Designing a helical minibinder against a Thermoflavifilum methyltransferase

How can a binder cover exposed nonpolar side chains while accommodating the charged groups around them? That is the problem at this largely helical site on methylated-DNA--[protein]-cysteine S-methyltransferase from Thermoflavifilum. All structures and binding effects described here are computed, not measured.

Target sequence: MAVAYQQYLFTSLGWLHIRATDQALTAIQFSEKQGTDQPNELTFRAACQLTEFLEKKRTSFDLPLEFRGTDFQKKVWLALQRIPYGHTITYTELALWLGDEKCIRAAAHASGTNPLLILVPCHRVVGSHGHLTGYAGGLWRKQKLLELEGALAMQAEISW

Starting binder, 91 residues: NFRRRRLQRRLRRKFAKKLQRQQKKVEKVEAQLQNGEITEEEAKAQKMQLILEAVKVSTAYRKVMRQLARGEEGTEEAQEDLAELEELLDQ

Predicted structure:
Amino acid sequence: MAVAYQQYLFTSLGWLHIRATDQALTAIQFSEKQGTDQPNELTFRAACQLTEFLEKKRTSFDLPLEFRGTDFQKKVWLALQRIPYGHTITYTELALWLGDEKCIRAAAHASGTNPLLILVPCHRVVGSHGHLTGYAGGLWRKQKLLELEGALAMQAEISW
Amino acid sequence: NFRRRRLQRRLRRKFAKKLQRQQKKVEKVEAQLQNGEITEEEAKAQKMQLILEAVKVSTAYRKVMRQLARGEEGTEEAQEDLAELEELLDQ
């Protein structure tokens, strides 16, 4: 069994819990409290890049990720990574990108199970008319992330 | 209220810069390894020390930021914690 590392990062959005193997990040989740740090180079690189991102010094990430989930979940999470910084798409648009507009509910559910928050930008998927609808880290964090990226103003312009 | 928010922003920016400095030191250690100046075991140990130093700064940062969020900055403990954090951030 691979050695698991973890690191907690305090941010303007609260605690981020970063988990990794020796080779890749496996989870980034919001946490109510700090746990014990057992860092490695990857959890530290992630902490540095997340801090830069939240300070508007970085718009993309250079980190190895390992997705753990079903084939459909992985397909959705890979599609989410195509959404550019500062932009949003709707759940309908995400389903179309996946090749099947009938999978809107399944795609929305898979987006909500995203194990690597922020790095896999599920916060950039919104409902019709710009409604935020849901986010694993809570809607206030989703709003803060979109405001940080300038996406709410751009989403409003696109949605006209 | 405004003074507190200004201090929080300043500390957040200094913390971000401290992490960046630590990451650059980690990158320098990696360069020394690639140049043959140190062994893999030495590089691993030096990188881990730099990472753990950053965790110590993060722990101090969290404590101070929580005290500020609770309005506790006037206590002697909070003033001592802030002084310690400022020292760590400036290293």

Each mutant is made from the best design so far, the incumbent, and compared with it. Target residues are always introduced as such; all others belong to the binder.

What does L19->F + I51->L do? L19, on binder helix 1, touches target T51, while I51, on helix 2, rests against target P39, E41 and F44.

Prediction: The pair is expected to impair binding severely, leaving no reliable bound arrangement. Both positions stay nonpolar, so shape may matter, though neither change is tested alone.

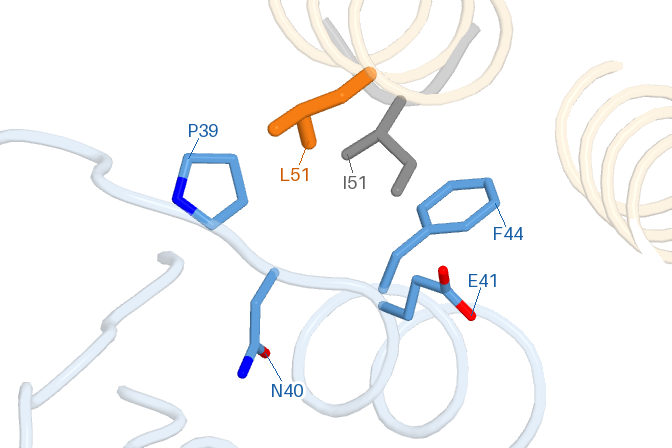
I51->L overlaid on the earlier pose near target P39, E41 and F44, with the old side chain gray, the new one orange and target residues blue. Dashes in these pictures mark polar contacts in a single prediction; only those that persist from model to model count as bonds in the text.

What follows from Q20->R + Q23->L on helix 1? Q20 only grazes target E52, and Q23 lies against target F44.

Prediction: Binding is predicted to improve, and this mutant becomes the incumbent. R20 forms a salt bridge with target E52, and L23 contacts target F44 and C48, while R62 loses its hydrogen bond and packing with target Q34. Charge pairing and better nonpolar cover could both contribute.

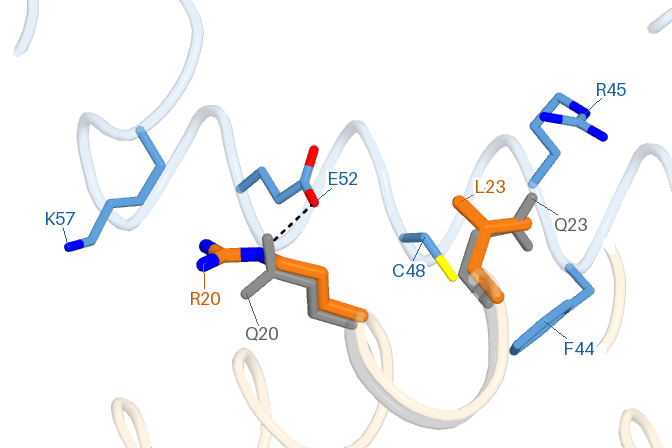
Q20->R and Q23->L beside target F44, C48 and E52.

How does R12->K + L23->F fare? R12, on helix 1, forms a salt bridge with target E55, and L23 touches target F44 and C48.

Prediction: These changes greatly impair computed binding, and the binder cannot be placed with confidence. Lysine keeps the charge with less reach, and phenylalanine alters the packing shape; either could be responsible.

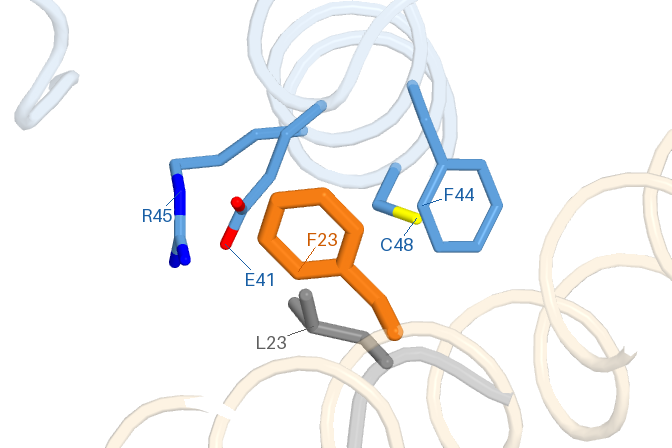
L23->F overlaid on the earlier pose near target F44, R45 and C48.

What about K47->Y, which replaces the helix 2 lysine paired with target E41?

Prediction: This single change is predicted to impair binding sharply. No dependable complex emerges, plausibly because neutral tyrosine cannot supply the salt bridge.

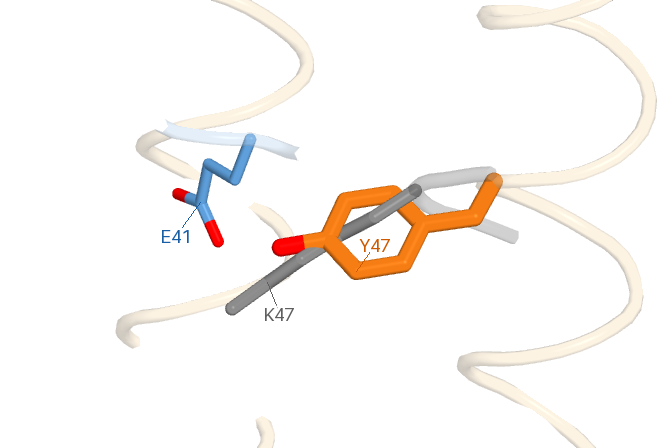
K47->Y overlaid on the earlier pose beside target E41.

Q22 on helix 1 and A54 on helix 2 both touch target F44. What happens with Q22->Y + A54->D?

Prediction: Modelled binding is heavily impaired, with no clear placement. A carboxylate beside a nonpolar ring may be costly to bury, although the larger tyrosine could also crowd the site.

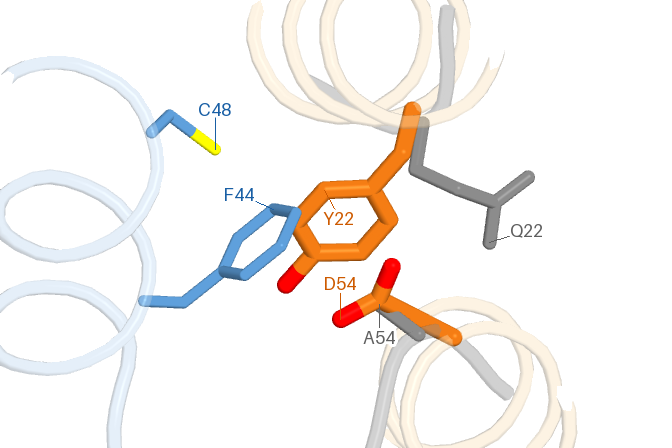
Q22->Y and A54->D overlaid on the earlier pose near target F44 and C48.

What is the effect of R12->H + K47->N, at the residues that pair with target E55 and E41 respectively?

Prediction: Together they are expected to impair binding greatly, and the bound geometry is uncertain. Both replacements are shorter and largely uncharged, so they probably cannot maintain the salt bridges.

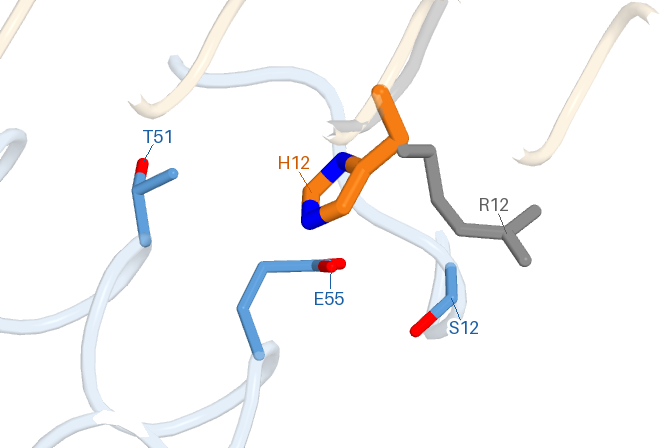
R12->H overlaid on the earlier pose near target T51 and E55.

How does L23->M + Y61->F compare? L23 meets target F44 and C48, while Y61 on helix 2 meets target F10.

Prediction: The mutant is predicted to impair binding. The binder sits differently, with M23 against target W97 and F61 lacking a steady partner. Flexible methionine or the missing hydroxyl might destabilize the original arrangement, but the contacts do not say which.

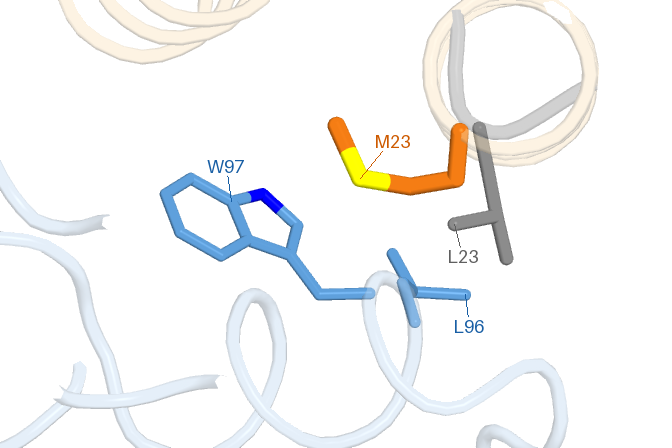
L23->M near target L96 and W97, with the old binder overlaid on the mutant's pose.

What comes of R20->K + L23->F, given that R20 pairs with target E52 and L23 covers target F44 and C48?

Prediction: Computed binding is strongly impaired, and no trustworthy complex results. F23 recurs here, but lysine may also pair less well than the broad guanidinium group of arginine.

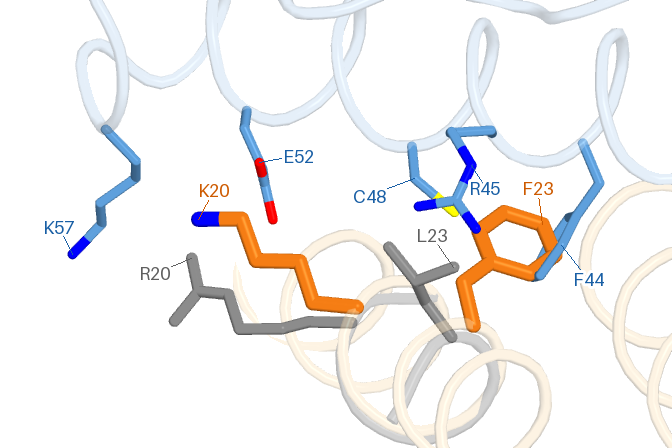
R20->K and L23->F overlaid on the earlier pose near target F44, C48 and E52.

In the incumbent, L19 rests on target C48 and T51. What does L19->K do?

Prediction: On its own, it is predicted to impair binding severely. The binder's position is unresolved; a likely cause is the cost of stripping water from a charge where leucine had packed.

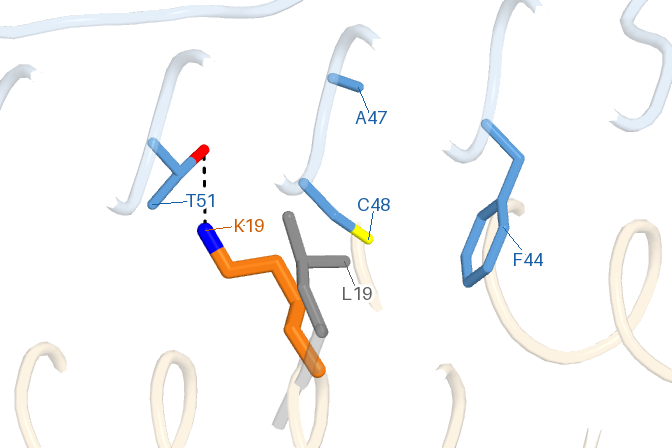
L19->K with target F44, A47, C48 and T51.

What about K17->R + L23->F? K17, on helix 1, has no lasting target contact, whereas L23 touches target F44 and C48.

Prediction: The pair greatly impairs modelled binding and gives no convincing placement. Because the change at 17 keeps the charge and lies outside the contacts, suspicion falls on F23, without proof.

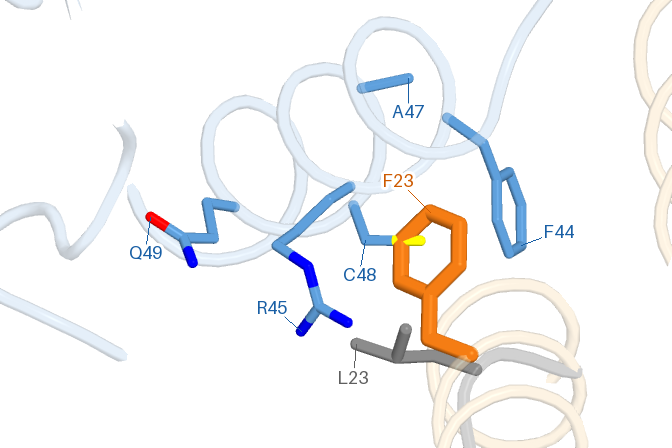
L23->F overlaid on the earlier pose near target F44, C48 and Q49.

How does helix 2 respond to I51->V + A54->K? I51 spans target P39, E41 and F44, and A54 adjoins target F44.

Prediction: Binding is expected to be much impaired, with no reliable structure for the complex. Valine may leave a gap, while lysine may bring too much length and charge beside the ring.

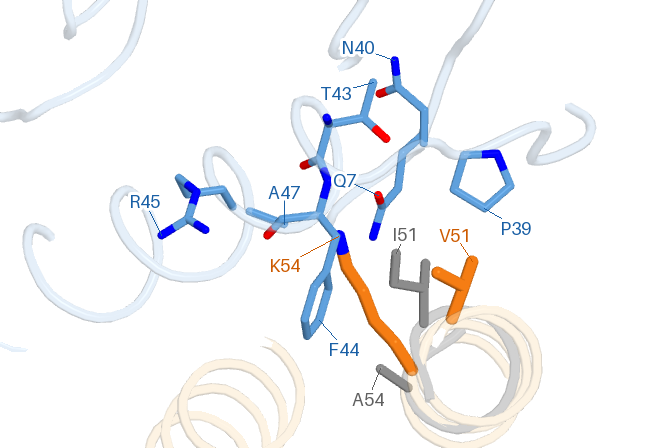
I51->V and A54->K overlaid on the earlier pose near target P39 and F44.

What follows from K47->R + Y61->M, where K47 pairs with target E41 and Y61 leans on target F10?

Prediction: These changes are predicted to impair binding sharply, leaving the docking uncertain. Keeping a positive charge at 47 is not enough in this pair; arginine's geometry or the lost aromatic ring may be the cause.

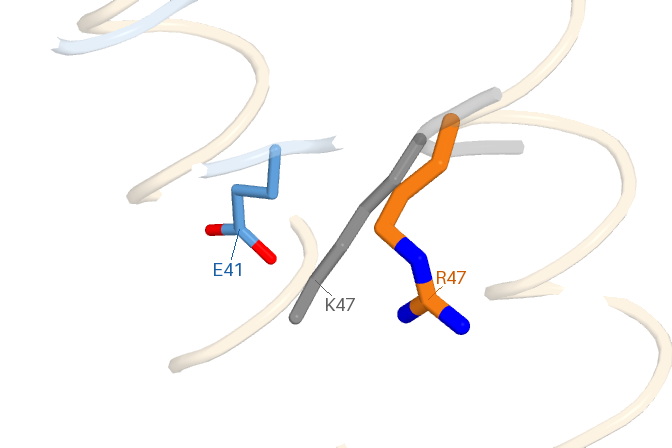
K47->R overlaid on the earlier pose beside target E41.

What does L23->F + K44->Q do? L23 contacts target F44 and C48, while the binder's K44, on helix 2, has no regular target partner.

Prediction: Computed binding is severely impaired, again without a settled placement. F23 has now fared badly alongside four different changes, which suggests it is the shared cause.

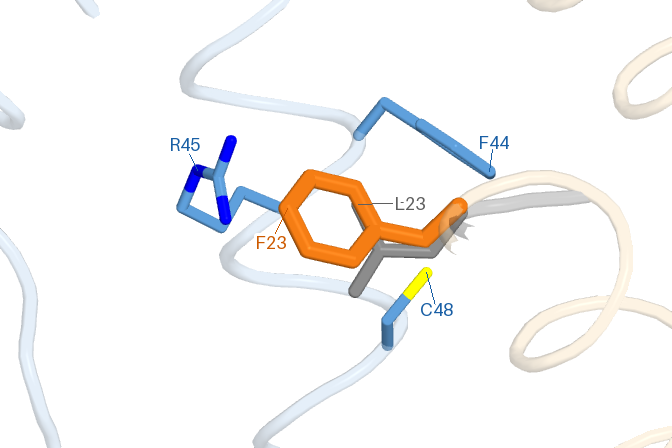
L23->F overlaid on the earlier pose beside target F44, R45 and C48.

R62 on helix 2 lies against target F10 and W15 and forms a salt bridge with target D37. What happens with R62->T?

Prediction: The change is predicted to improve binding greatly and is carried into the new incumbent. T62 keeps both aromatic contacts without the salt bridge. Elsewhere, F15 replaces L19 against target T51, and R20 gains target C48 while nearing the like charge of target R58. A compact, neutral side chain may fit the aromatic patch better and let the helices settle.

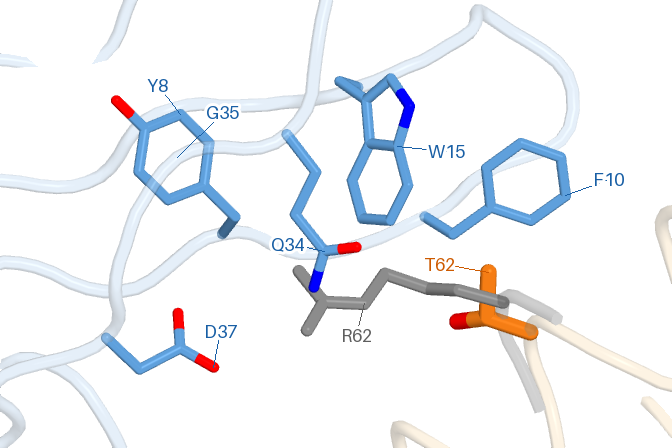
R62->T with target F10, W15, Q34 and D37.

How does L19->V + E27->D on helix 1 fare? L19 now touches target C48, and E27 just brushes target R45.

Prediction: The pair strongly impairs modelled binding. V19 retains target C48 and D27 gains a salt bridge with target R45, but the binder shifts: R20 leaves target C48 and R58, and Q22 leaves target F44. Lost packing may outweigh the added charge pair.

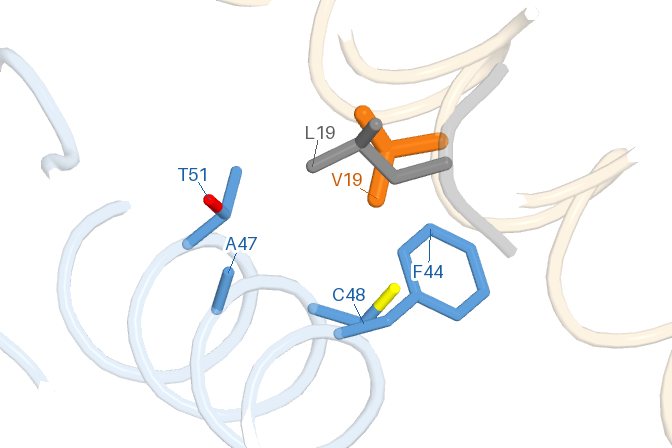
L19->V with target F44, A47, C48 and T51.

What is the effect of A54->M, at the alanine adjoining target F44?

Prediction: It is expected to impair binding. M54 still touches target F44, and L19 now does too, but F15 loses target T51 and I51 loses target E41. The longer side chain probably nudges the helices out of their previous fit.

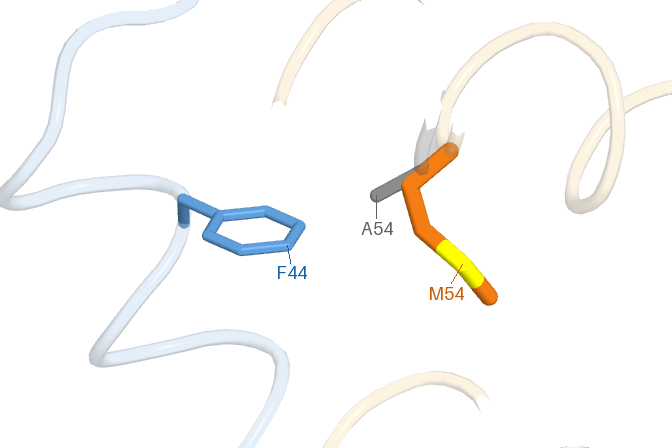
A54->M beside target F44.

What comes of L19->A + R20->N? Both residues touch target C48, and R20 also pairs with target E52, close to target R58.

Prediction: Computed binding is impaired. The binder shifts, A19 meets target F44, and N20 holds no steady contact. F15 moves from target T51 to target C48, Q22 and L23 lose packing, and R12 approaches the positive target K57. The shorter side chains may anchor helix 1 less well.

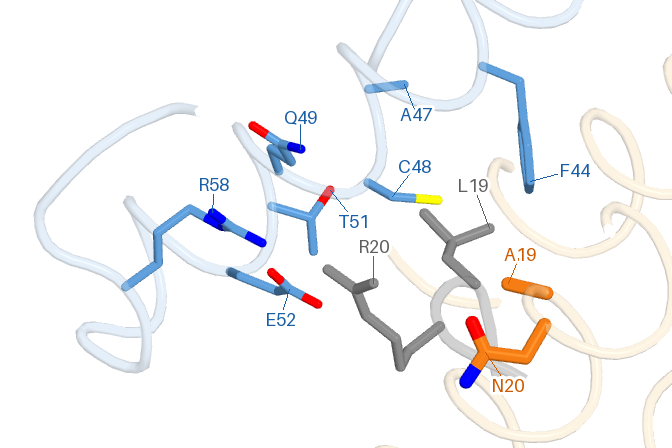
L19->A and R20->N with target F44, C48, E52 and R58.

L23 sits against target F44, R45 and C48. What does L23->W do?

Prediction: Binding is predicted to stay about the same, so the incumbent remains. W23 contacts target E41, F44 and R45. V26 gains packing with target F44 and K47 with target E41, while R20 loses target C48, so gains may offset losses. Bulk alone therefore seems a poor explanation for the F23 results, though those mutants lacked T62.

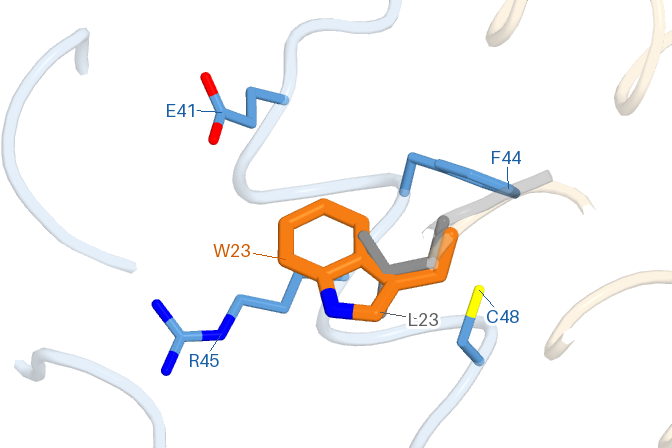
L23->W with target E41, F44, R45 and C48.

The best design overall carries Q20->R + Q23->L + R62->T and is predicted to bind far better than the start, with a confidently modelled interface.

Final sequence: NFRRRRLQRRLRRKFAKKLRRQLKKVEKVEAQLQNGEITEEEAKAQKMQLILEAVKVSTAYTKVMRQLARGEEGTEEAQEDLAELEELLDQ

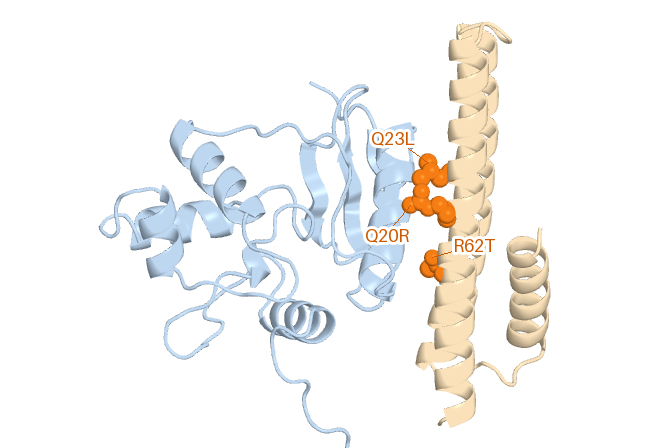
The final complex, with the target pale blue, the binder pale orange and side chains that differ from the start as orange spheres.

For this target, the predictions favor a largely nonpolar center: L19 and L23 against target C48, and Q22, L23, I51 and a small A54 around target F44, with I51 and L52 covering target P39. Around it they favor positive R12, R20 and K47, paired with target E55, E52 and E41 respectively. At target F10 and W15, compact threonine at 62 is preferred to arginine, with M65 and R66 adding contacts to target F10.

The predictions argue against lysine at 19, tyrosine at 47 and methionine at 54. Less directly, through paired changes, they disfavor phenylalanine at 23, shorter residues at 19, charge at 54, and gaining a salt bridge at the expense of central packing.